User: The target is thioredoxin from Magnetofaba australis, and the binder is a nanobody.

Target sequence: MPLTKAGLPAKCGRCNQTLPPTGPSVPIVIEQADFAEQTLNAYLPVLVDFWAPWCGPCRQMAPALDLLAQQMAGRLKVVKINTDENRSLANQFQIRSIPTLMLFNKGKLEATRSGALSEAQMRSWIVETFPFLEFDA

Starting nanobody: QVQLVESGGGLVQAGGSLRLSCAASGFIESVEYMYWYRQAPGKEREWVAAIDLDKDKKEYADSVKGRFTISRDNAKNTVYLQMNSLKPEDTAVYYCYVYLKRAYWGQGTQVTVSA

This is the structural model for those sequences.
């Protein structure tokens, strides 16, 4: 089943029917060992959330991230990195406050935002950064 | 595969109390943190309470401090939310939530507080 365009549902090349989305429909918690594979080498654009379990604003933002991952399955991948468990990676990206959100595409860091975003702010920021993406209604 | 099942919701008059339960089953790894969230009609889902299961450390949203208490059953993978002095603005679907390799939500339990 070919994946033909980033951010769009794939279609079967022979019958032109829409294929099911490929990719996770929930945020994926990863660790430093998985960062290159799950983020830099991903086929899809990736939203990375640097967070911690005891961070109040991170907890408040979590439902928006879950909803985003569901809405963008097959078009944008949501990855969460617990900074308490991954301090070397957090230092590498100079994470000074949490939450910090980063957008990657094709291994390139395209945008960074510190502080919690609402669902609406997050969607606007993602579309501004990646105009080729569309959200489900 | 993790499953979370909330229970204990219902209709209660303002000033009353309810106790919610969240039972976790089928997990592959130890759960370290459990959280309660709620969602009122037409509003975004919001965090209510958190518990660190290893350290028995607890935290609450400002709107519920002093009225709600999160606790756990040491013999079971069950977390509770005791809700006292309930107000109509506490009316919502209440969800429990965990992180392991991915996010898991329960199905929710309705709490309705009448004036």
């Amino acid at each position: 089943m070919p994946l033909t365009k980033a951010g769009l549902p794939a279609k079967c090349g022979r019958c032109n029917q829409t294929l099911p989305p490929t990719g996770p429909s929930v945020p994926i918690v990863i660790e430093q060992a998985d960062f290159a594979e799950q983020t830099l080498n991903a086929y899809l654009p990736v939203l990375v959330d640097f967070w911690a379990p005891w961070c109040g604003p991170c907890r408040q933002m979590a439902p928006a991230l879950d909803l985003l991952a569901q809405q963008m399955a097959g078009r944008l991948k949501v990855v969460k990195i617990n900074t308490d468990e991954n301090r070397s990676l957090a230092n590498q990206f100079q994470i000074r406050s949490i939450p910090t959100l980063m957008l990657f595409n094709k291994g390139k860091l395209e945008a960074t935002r510190s502080g919690a975003l609402s669902e609406a702010q997050m969607r606007s920021w993602i579309v501004e950064t990646f105009p080729f993406l569309e959200f489900d209604a | 595969q993790v499953q979370l099942v909330e229970s204990g919701g219902g209709l209660v008059q303002a000033g009353g109390s309810l106790r919610l339960s969240c039972a976790a089953s089928g997990f592959i790894e130890s759960v370290e943190y459990m959280y309660w969230y709620r969602q009122a009609p037409g509003k975004e889902r919001e965090w209510v309470a958190a518990i660190d299961l290893d350290k028995d450390k607890k935290e609450y949203a400002d709107s519920v401090k002093g009225r709600f208490t999160i606790s756990r059953d040491n013999a079971k993978n069950t977390v509770y939310l005791q809700m006292n002095s309930l107000k109509p603005e506490d009316t919502a679907v209440y969800y429990c939530y965990v992180y392991l390799k991915r996010a898991y939500w329960g199905q929710g339990t309705q709490v309705t507080v009448s004036a």

Where do they meet?

Advisor: The site runs from the target's Pro53 and Trp54 loop to helical Arg59, Pro63 and Asp66, and across Trp51 and Lys80 to the loop spanning Val26 to Val29. All structures and binding changes here are computed predictions, unconfirmed by measurement. Numbering is sequential along each chain, and each mutant is compared with the template, the best design so far.

User: Is the Lys101Arg mutant a stronger or weaker binder than the template?

Advisor: Far weaker, by prediction. In CDR3, Lys101 makes a backbone hydrogen bond with target Val29, but the mutant cannot be placed reliably. Arginine keeps the charge and could make the same bond, so the contacts don't explain this.

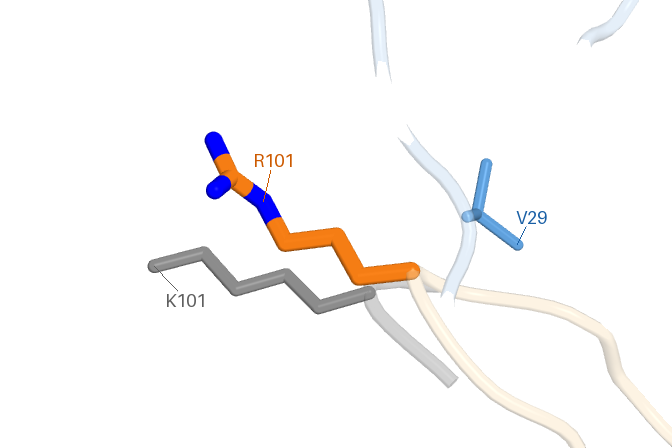
Lys101Arg is overlaid on the template's pose near target Val29, with the old side chain gray, the new orange and the target blue. These views use one predicted model apiece and draw its polar contacts as dashes; a bond that most other predictions lack is treated as absent in the text.

User: If the template acquires Glu32Lys and Lys101Arg together, which way does binding move?

Advisor: Upward, the predictions say, and this becomes the template. Glu32 in CDR1 sits near the like-charged target Glu85, whereas lysine brushes it with an opposite charge. Arg101 keeps the backbone bond to target Val29. Since Lys101Arg alone fares badly, Glu32Lys makes the difference, probably by relieving repulsion.

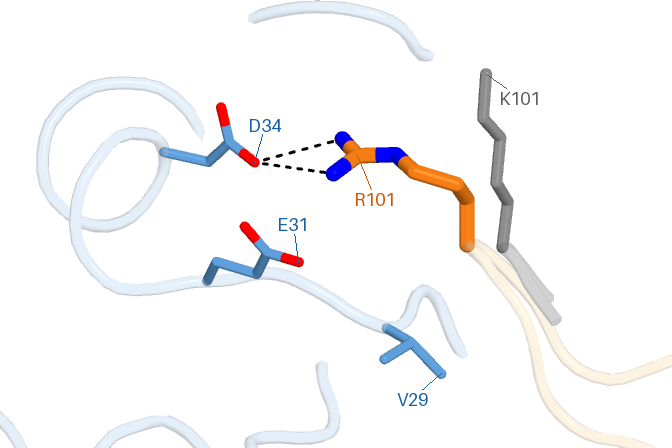
Lys101Arg is shown with target Val29, Glu31 and Asp34.

User: What's the effect of Tyr99Phe?

Advisor: Negative, as modelled. Either ring at this CDR3 position rests against target Val29, Trp51 and Lys80, though the binder's Trp105 loses its packing against target Asp66. The hydroxyl seems to matter, but no direct contact shows why.

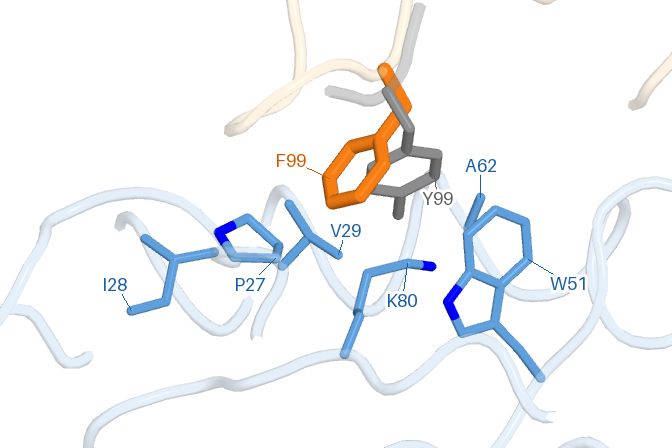
Tyr99Phe is shown with target Val29, Trp51 and Lys80.

User: Would Tyr35His be a gain or a loss?

Advisor: A large predicted loss. Tyr35 in CDR1 hydrogen-bonds to the backbone of target Pro53 and lies against target Arg59. With histidine, no dependable binding arrangement emerges, perhaps because the shorter side chain cannot reach that backbone.

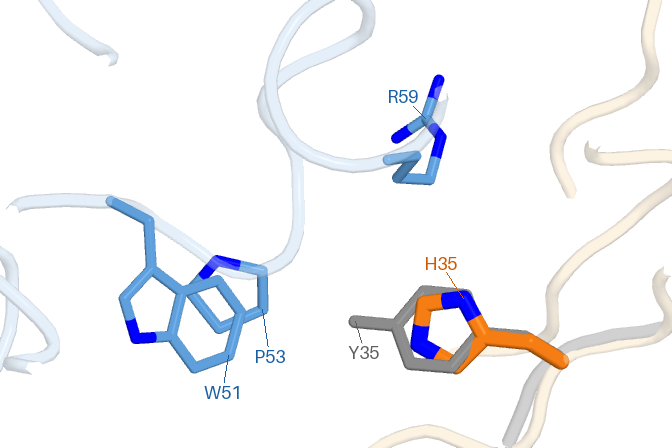
Tyr35His is overlaid on the template's pose beside target Trp51, Pro53 and Arg59.

User: Before I order Lys57Ser, does it help or hurt?

Advisor: Predicted binding suffers badly. Lys57 in CDR2 lies against target Trp54, and the mutant's placement is uncertain. Lysine's long hydrocarbon stem may cover the indole ring in a way serine cannot.

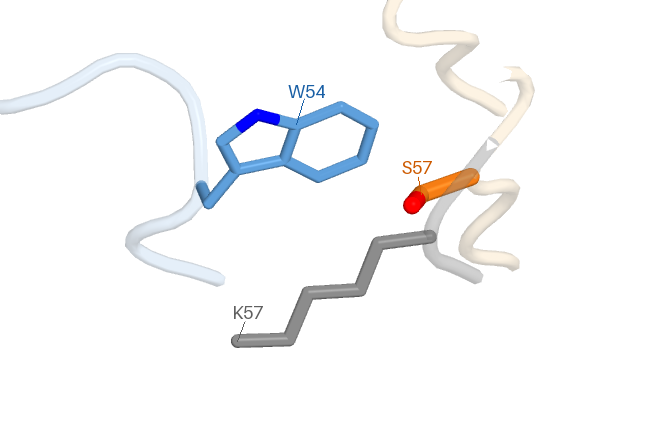
Lys57Ser is shown with target Trp54.

User: Is the mutant with Tyr33Phe and Tyr35Arg stronger or weaker?

Advisor: Much weaker, as computed, with no trustworthy docking. In CDR1, Tyr33 covers target Pro53 and Trp54, while Tyr35 bonds to the Pro53 backbone. Arginine at 35 would bring positive charge near target Arg59, a plausible problem, but neither substitution is isolated.

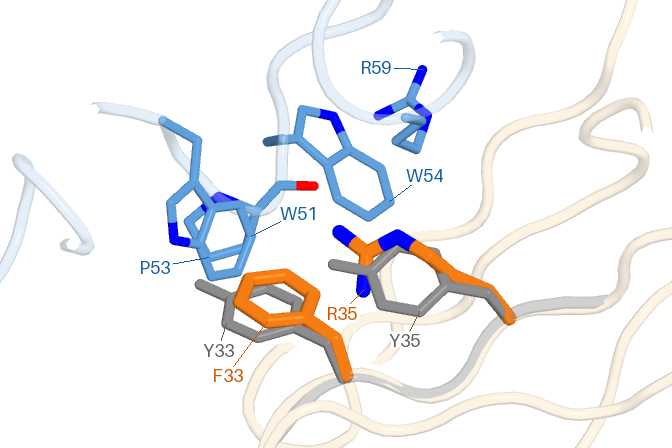
Tyr33Phe and Tyr35Arg are overlaid on the template's pose beside target Trp51, Pro53, Trp54 and Arg59.

User: With Lys57Ser and Arg101Gly, which way would binding move?

Advisor: Sharply downward, by prediction. The template touches target Trp54 and Val29 through these positions, while the mutant finds no convincing fit. Lys57Ser is already damaging alone, so the effect of a flexible glycine in CDR3 is unclear.

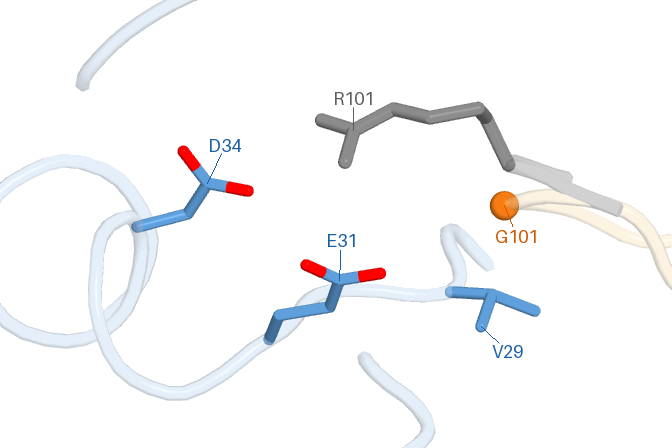
Arg101Gly is overlaid on the template's pose beside target Val29, Glu31 and Asp34.

User: What's the effect of Tyr35Gly?

Advisor: Strongly negative in the modelling, which yields no reliable complex. Glycine removes both the ring that meets target Arg59 and the hydroxyl that reaches target Pro53, again suggesting that tyrosine fits here quite specifically.

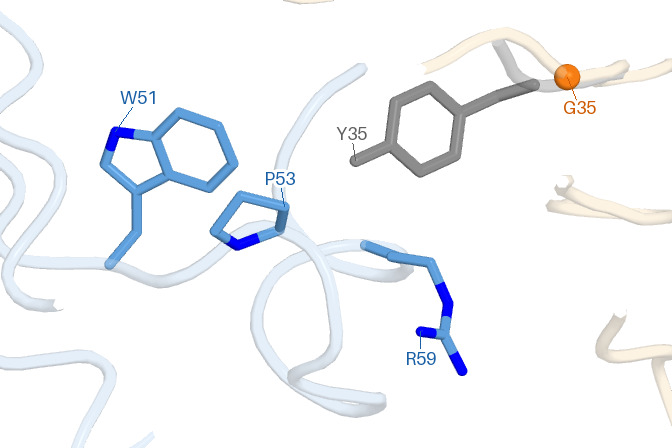
Tyr35Gly is overlaid on the template's pose beside target Trp51, Pro53 and Arg59.

User: Is Lys57Phe a gain or a loss?

Advisor: A heavy loss is expected. Phenylalanine could in principle stack on target Trp54, where lysine rests, yet the mutant has no well-defined placement. With serine also faring poorly, lysine's flexible reach or its charge may be what counts.

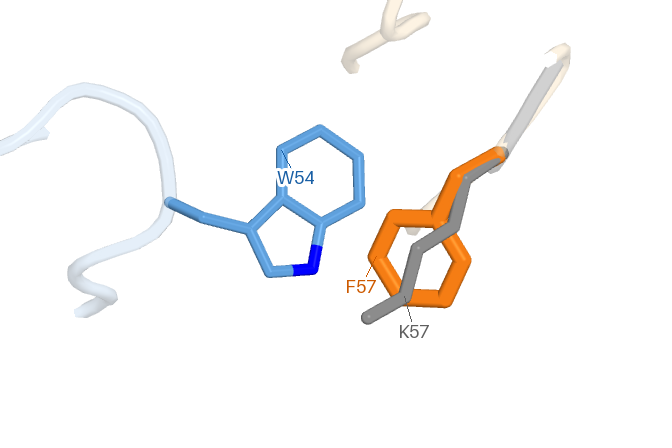
Lys57Phe is overlaid on the template's pose beside target Trp54.

User: Before Arg102Thr goes on the order sheet, does it help or hurt?

Advisor: It's predicted to be essentially neutral, so the template stays. Both residues at this CDR3 position lean on target Val26, a contact that apparently needs neither arginine's length nor its charge.

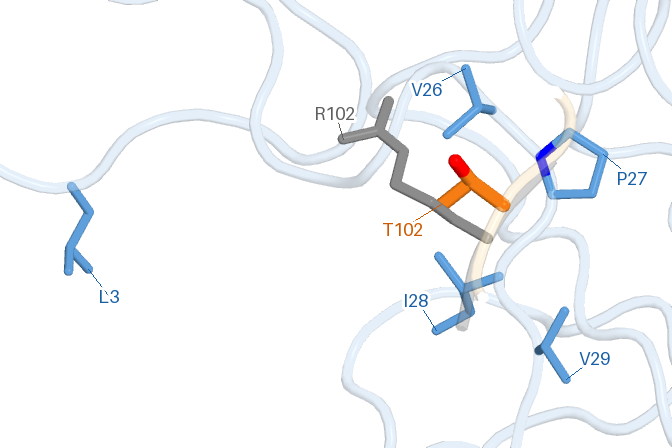
Arg102Thr is shown with target Val26, Pro27 and Ile28.

User: Is the Ala103Val mutant stronger or weaker?

Advisor: Stronger, as predicted, and it becomes the template. Ala103 in CDR3 only grazes target Pro27 and Asp66. Valine nestles against target Pro27 and Lys80 and forms a backbone hydrogen bond with Pro27, although the binder's Tyr99 gives up its Lys80 packing. Branched valine favors an extended backbone, which may align that bond while filling space.

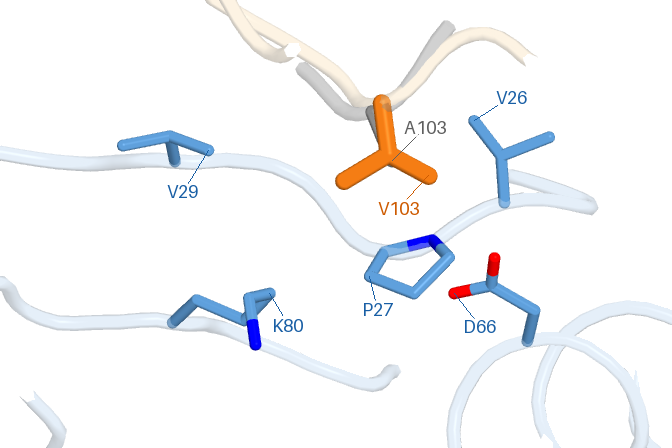
Ala103Val is shown with target Pro27, Asp66 and Lys80.

User: If the template takes Tyr97Leu and Arg102Phe, where does binding go?

Advisor: Probably nowhere; the prediction stays flat and neither is kept. In CDR3, Tyr97 skims target Ala62 and Lys80, while leucine makes no lasting contact. Phe102 reaches target Ile28 as well as Val26, and the binder's Tyr99 regains target Lys80. The effects may be small or may cancel.

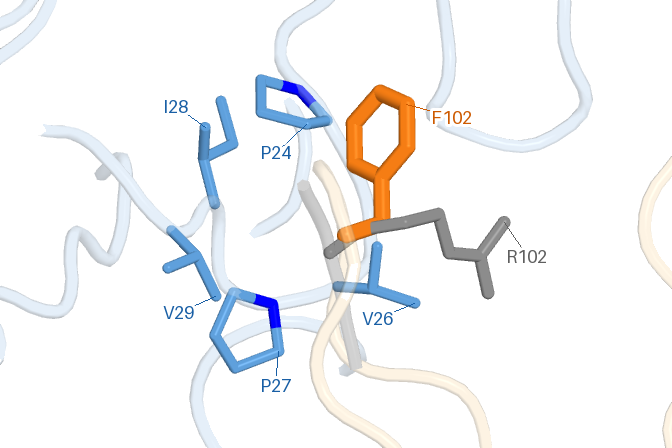
Arg102Phe is shown with target Val26, Pro27 and Ile28.

User: What's the effect of Tyr35Trp with Arg102Tyr?

Advisor: Very negative, as computed. Trp35 contacts target Trp51, Pro53 and Arg59 but lacks tyrosine's hydrogen bond, while Tyr102 adds target Ile28 to Val26. The binder's Arg45 and Trp47 gain backbone hydrogen bonds to target Gln60. However, target Trp54 loses its packing with binder Tyr33 and its hydrogen bond with binder Glu59, and Val103 comes off target Lys80. The bulkier Trp35 may shift the interface, though the two substitutions cannot be separated.

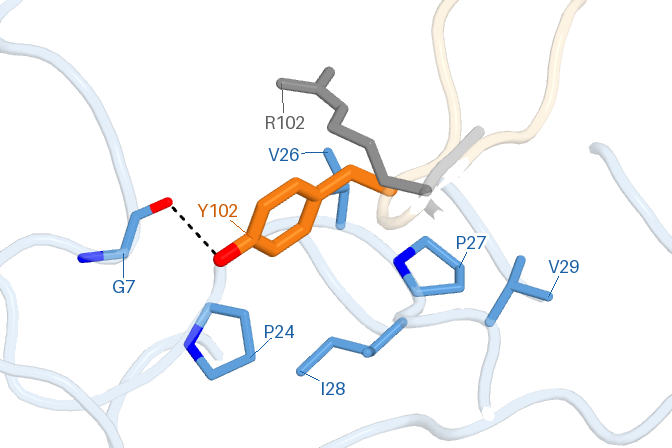
Arg102Tyr is shown with target Val26, Pro27 and Ile28.

User: Would Tyr99Pro be a gain or a loss?

Advisor: A predicted loss. Tyr99 now spans target Val29, Trp51 and Pro53, and proline retains only Trp51. Target Trp54 also loses the binder's Tyr33 packing and Glu59 hydrogen bond, suggesting that the large ring helps seat neighboring loops.

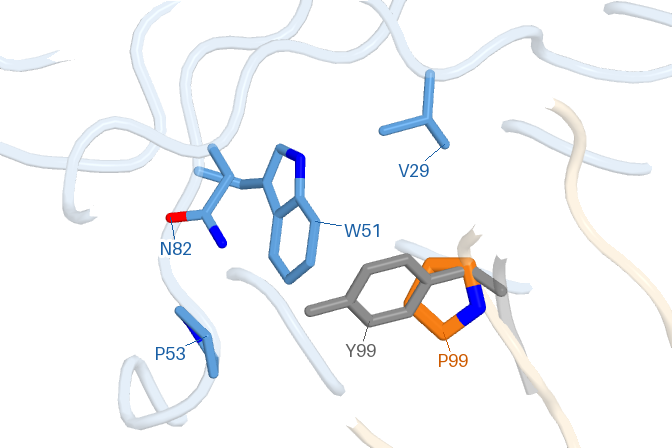
Tyr99Pro is shown with target Val29, Trp51 and Pro53.

User: Before I order Ile51Leu with Tyr99Ser, does the pair help or hurt?

Advisor: Binding is expected to suffer greatly. In CDR2, Ile51 has only marginal contact with target Trp54, and leucine has none that persists. Ser99 merely brushes target Val29, Trp51 and Lys80, and the hydrogen bonds from binder Glu59 to target Trp54 and binder Val103 to target Pro27 disappear. Losing the ring is a plausible cause, but Ile51Leu may contribute.

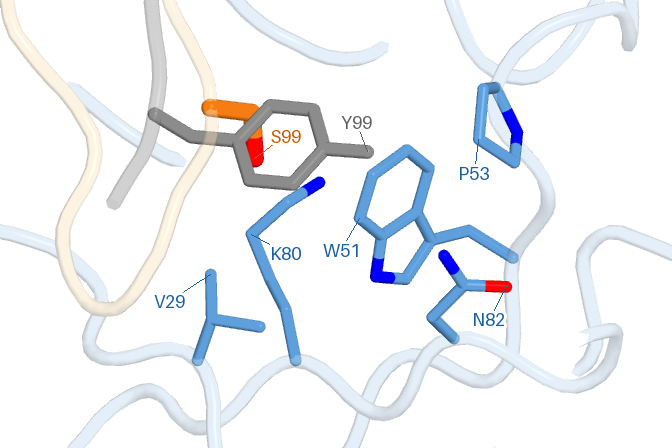
Tyr99Ser is shown with target Val29, Trp51, Pro53 and Lys80.

User: Is the Leu100Arg mutant stronger or weaker?

Advisor: Weaker, by prediction. Leu100 in CDR3 hardly meets target Val29, arginine makes no consistent contact, and the binder's Glu59 loses its hydrogen bond to target Trp54. Leucine may support the loop's shape, but the local contacts don't settle it.

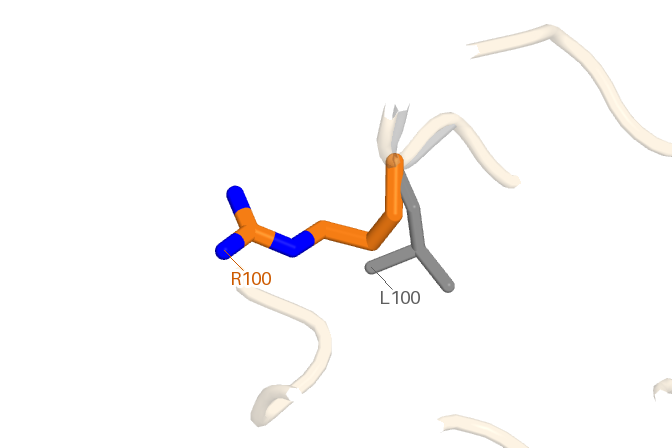
Leu100Arg is shown with no target residue near enough to draw.

User: Which design comes out best overall?

Advisor: The one carrying Glu32Lys, Lys101Arg and Ala103Val: QVQLVESGGGLVQAGGSLRLSCAASGFIESVKYMYWYRQAPGKEREWVAAIDLDKDKKEYADSVKGRFTISRDNAKNTVYLQMNSLKPEDTAVYYCYVYLRRVYWGQGTQVTVSA

It is predicted to bind far better than the start. In its confidently modelled interface, Lys32 forms a salt bridge with target Glu85, and Arg101 forms one with target Asp34.

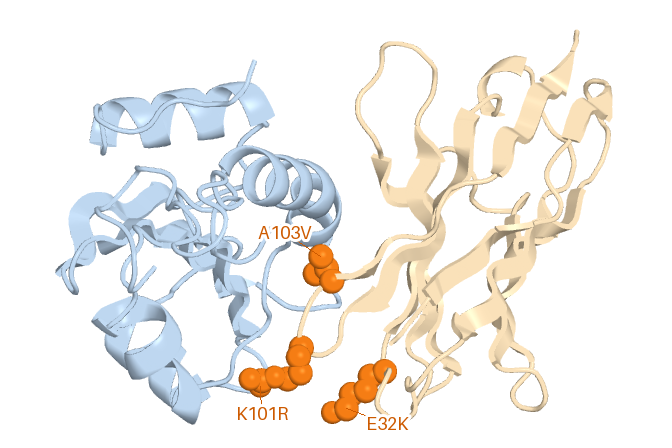
The whole final complex has the target in pale blue, the binder in pale orange and the substituted side chains as orange spheres.

User: What does this target want from a binder?

Advisor: The predictions favor tyrosine at binder position 35, bonding to the target's Pro53 backbone, and at 99, covering target Val29 and Trp51. They favor keeping target Trp54 surrounded by the binder's Tyr33, Lys57 and Glu59. Framework Tyr37, Trp47 and Trp105 cover the helical part of the site, though no mutant tests them.

Predicted gains come with lysine at 32, facing target Glu85, in combination with Arg101, and with a small branched hydrophobe at 103 against target Pro27. Position 102 appears tolerant. The predictions argue against an acid at 32, replacing Tyr35 or Tyr99 even with other aromatics, serine or phenylalanine at 57, and arginine at 100.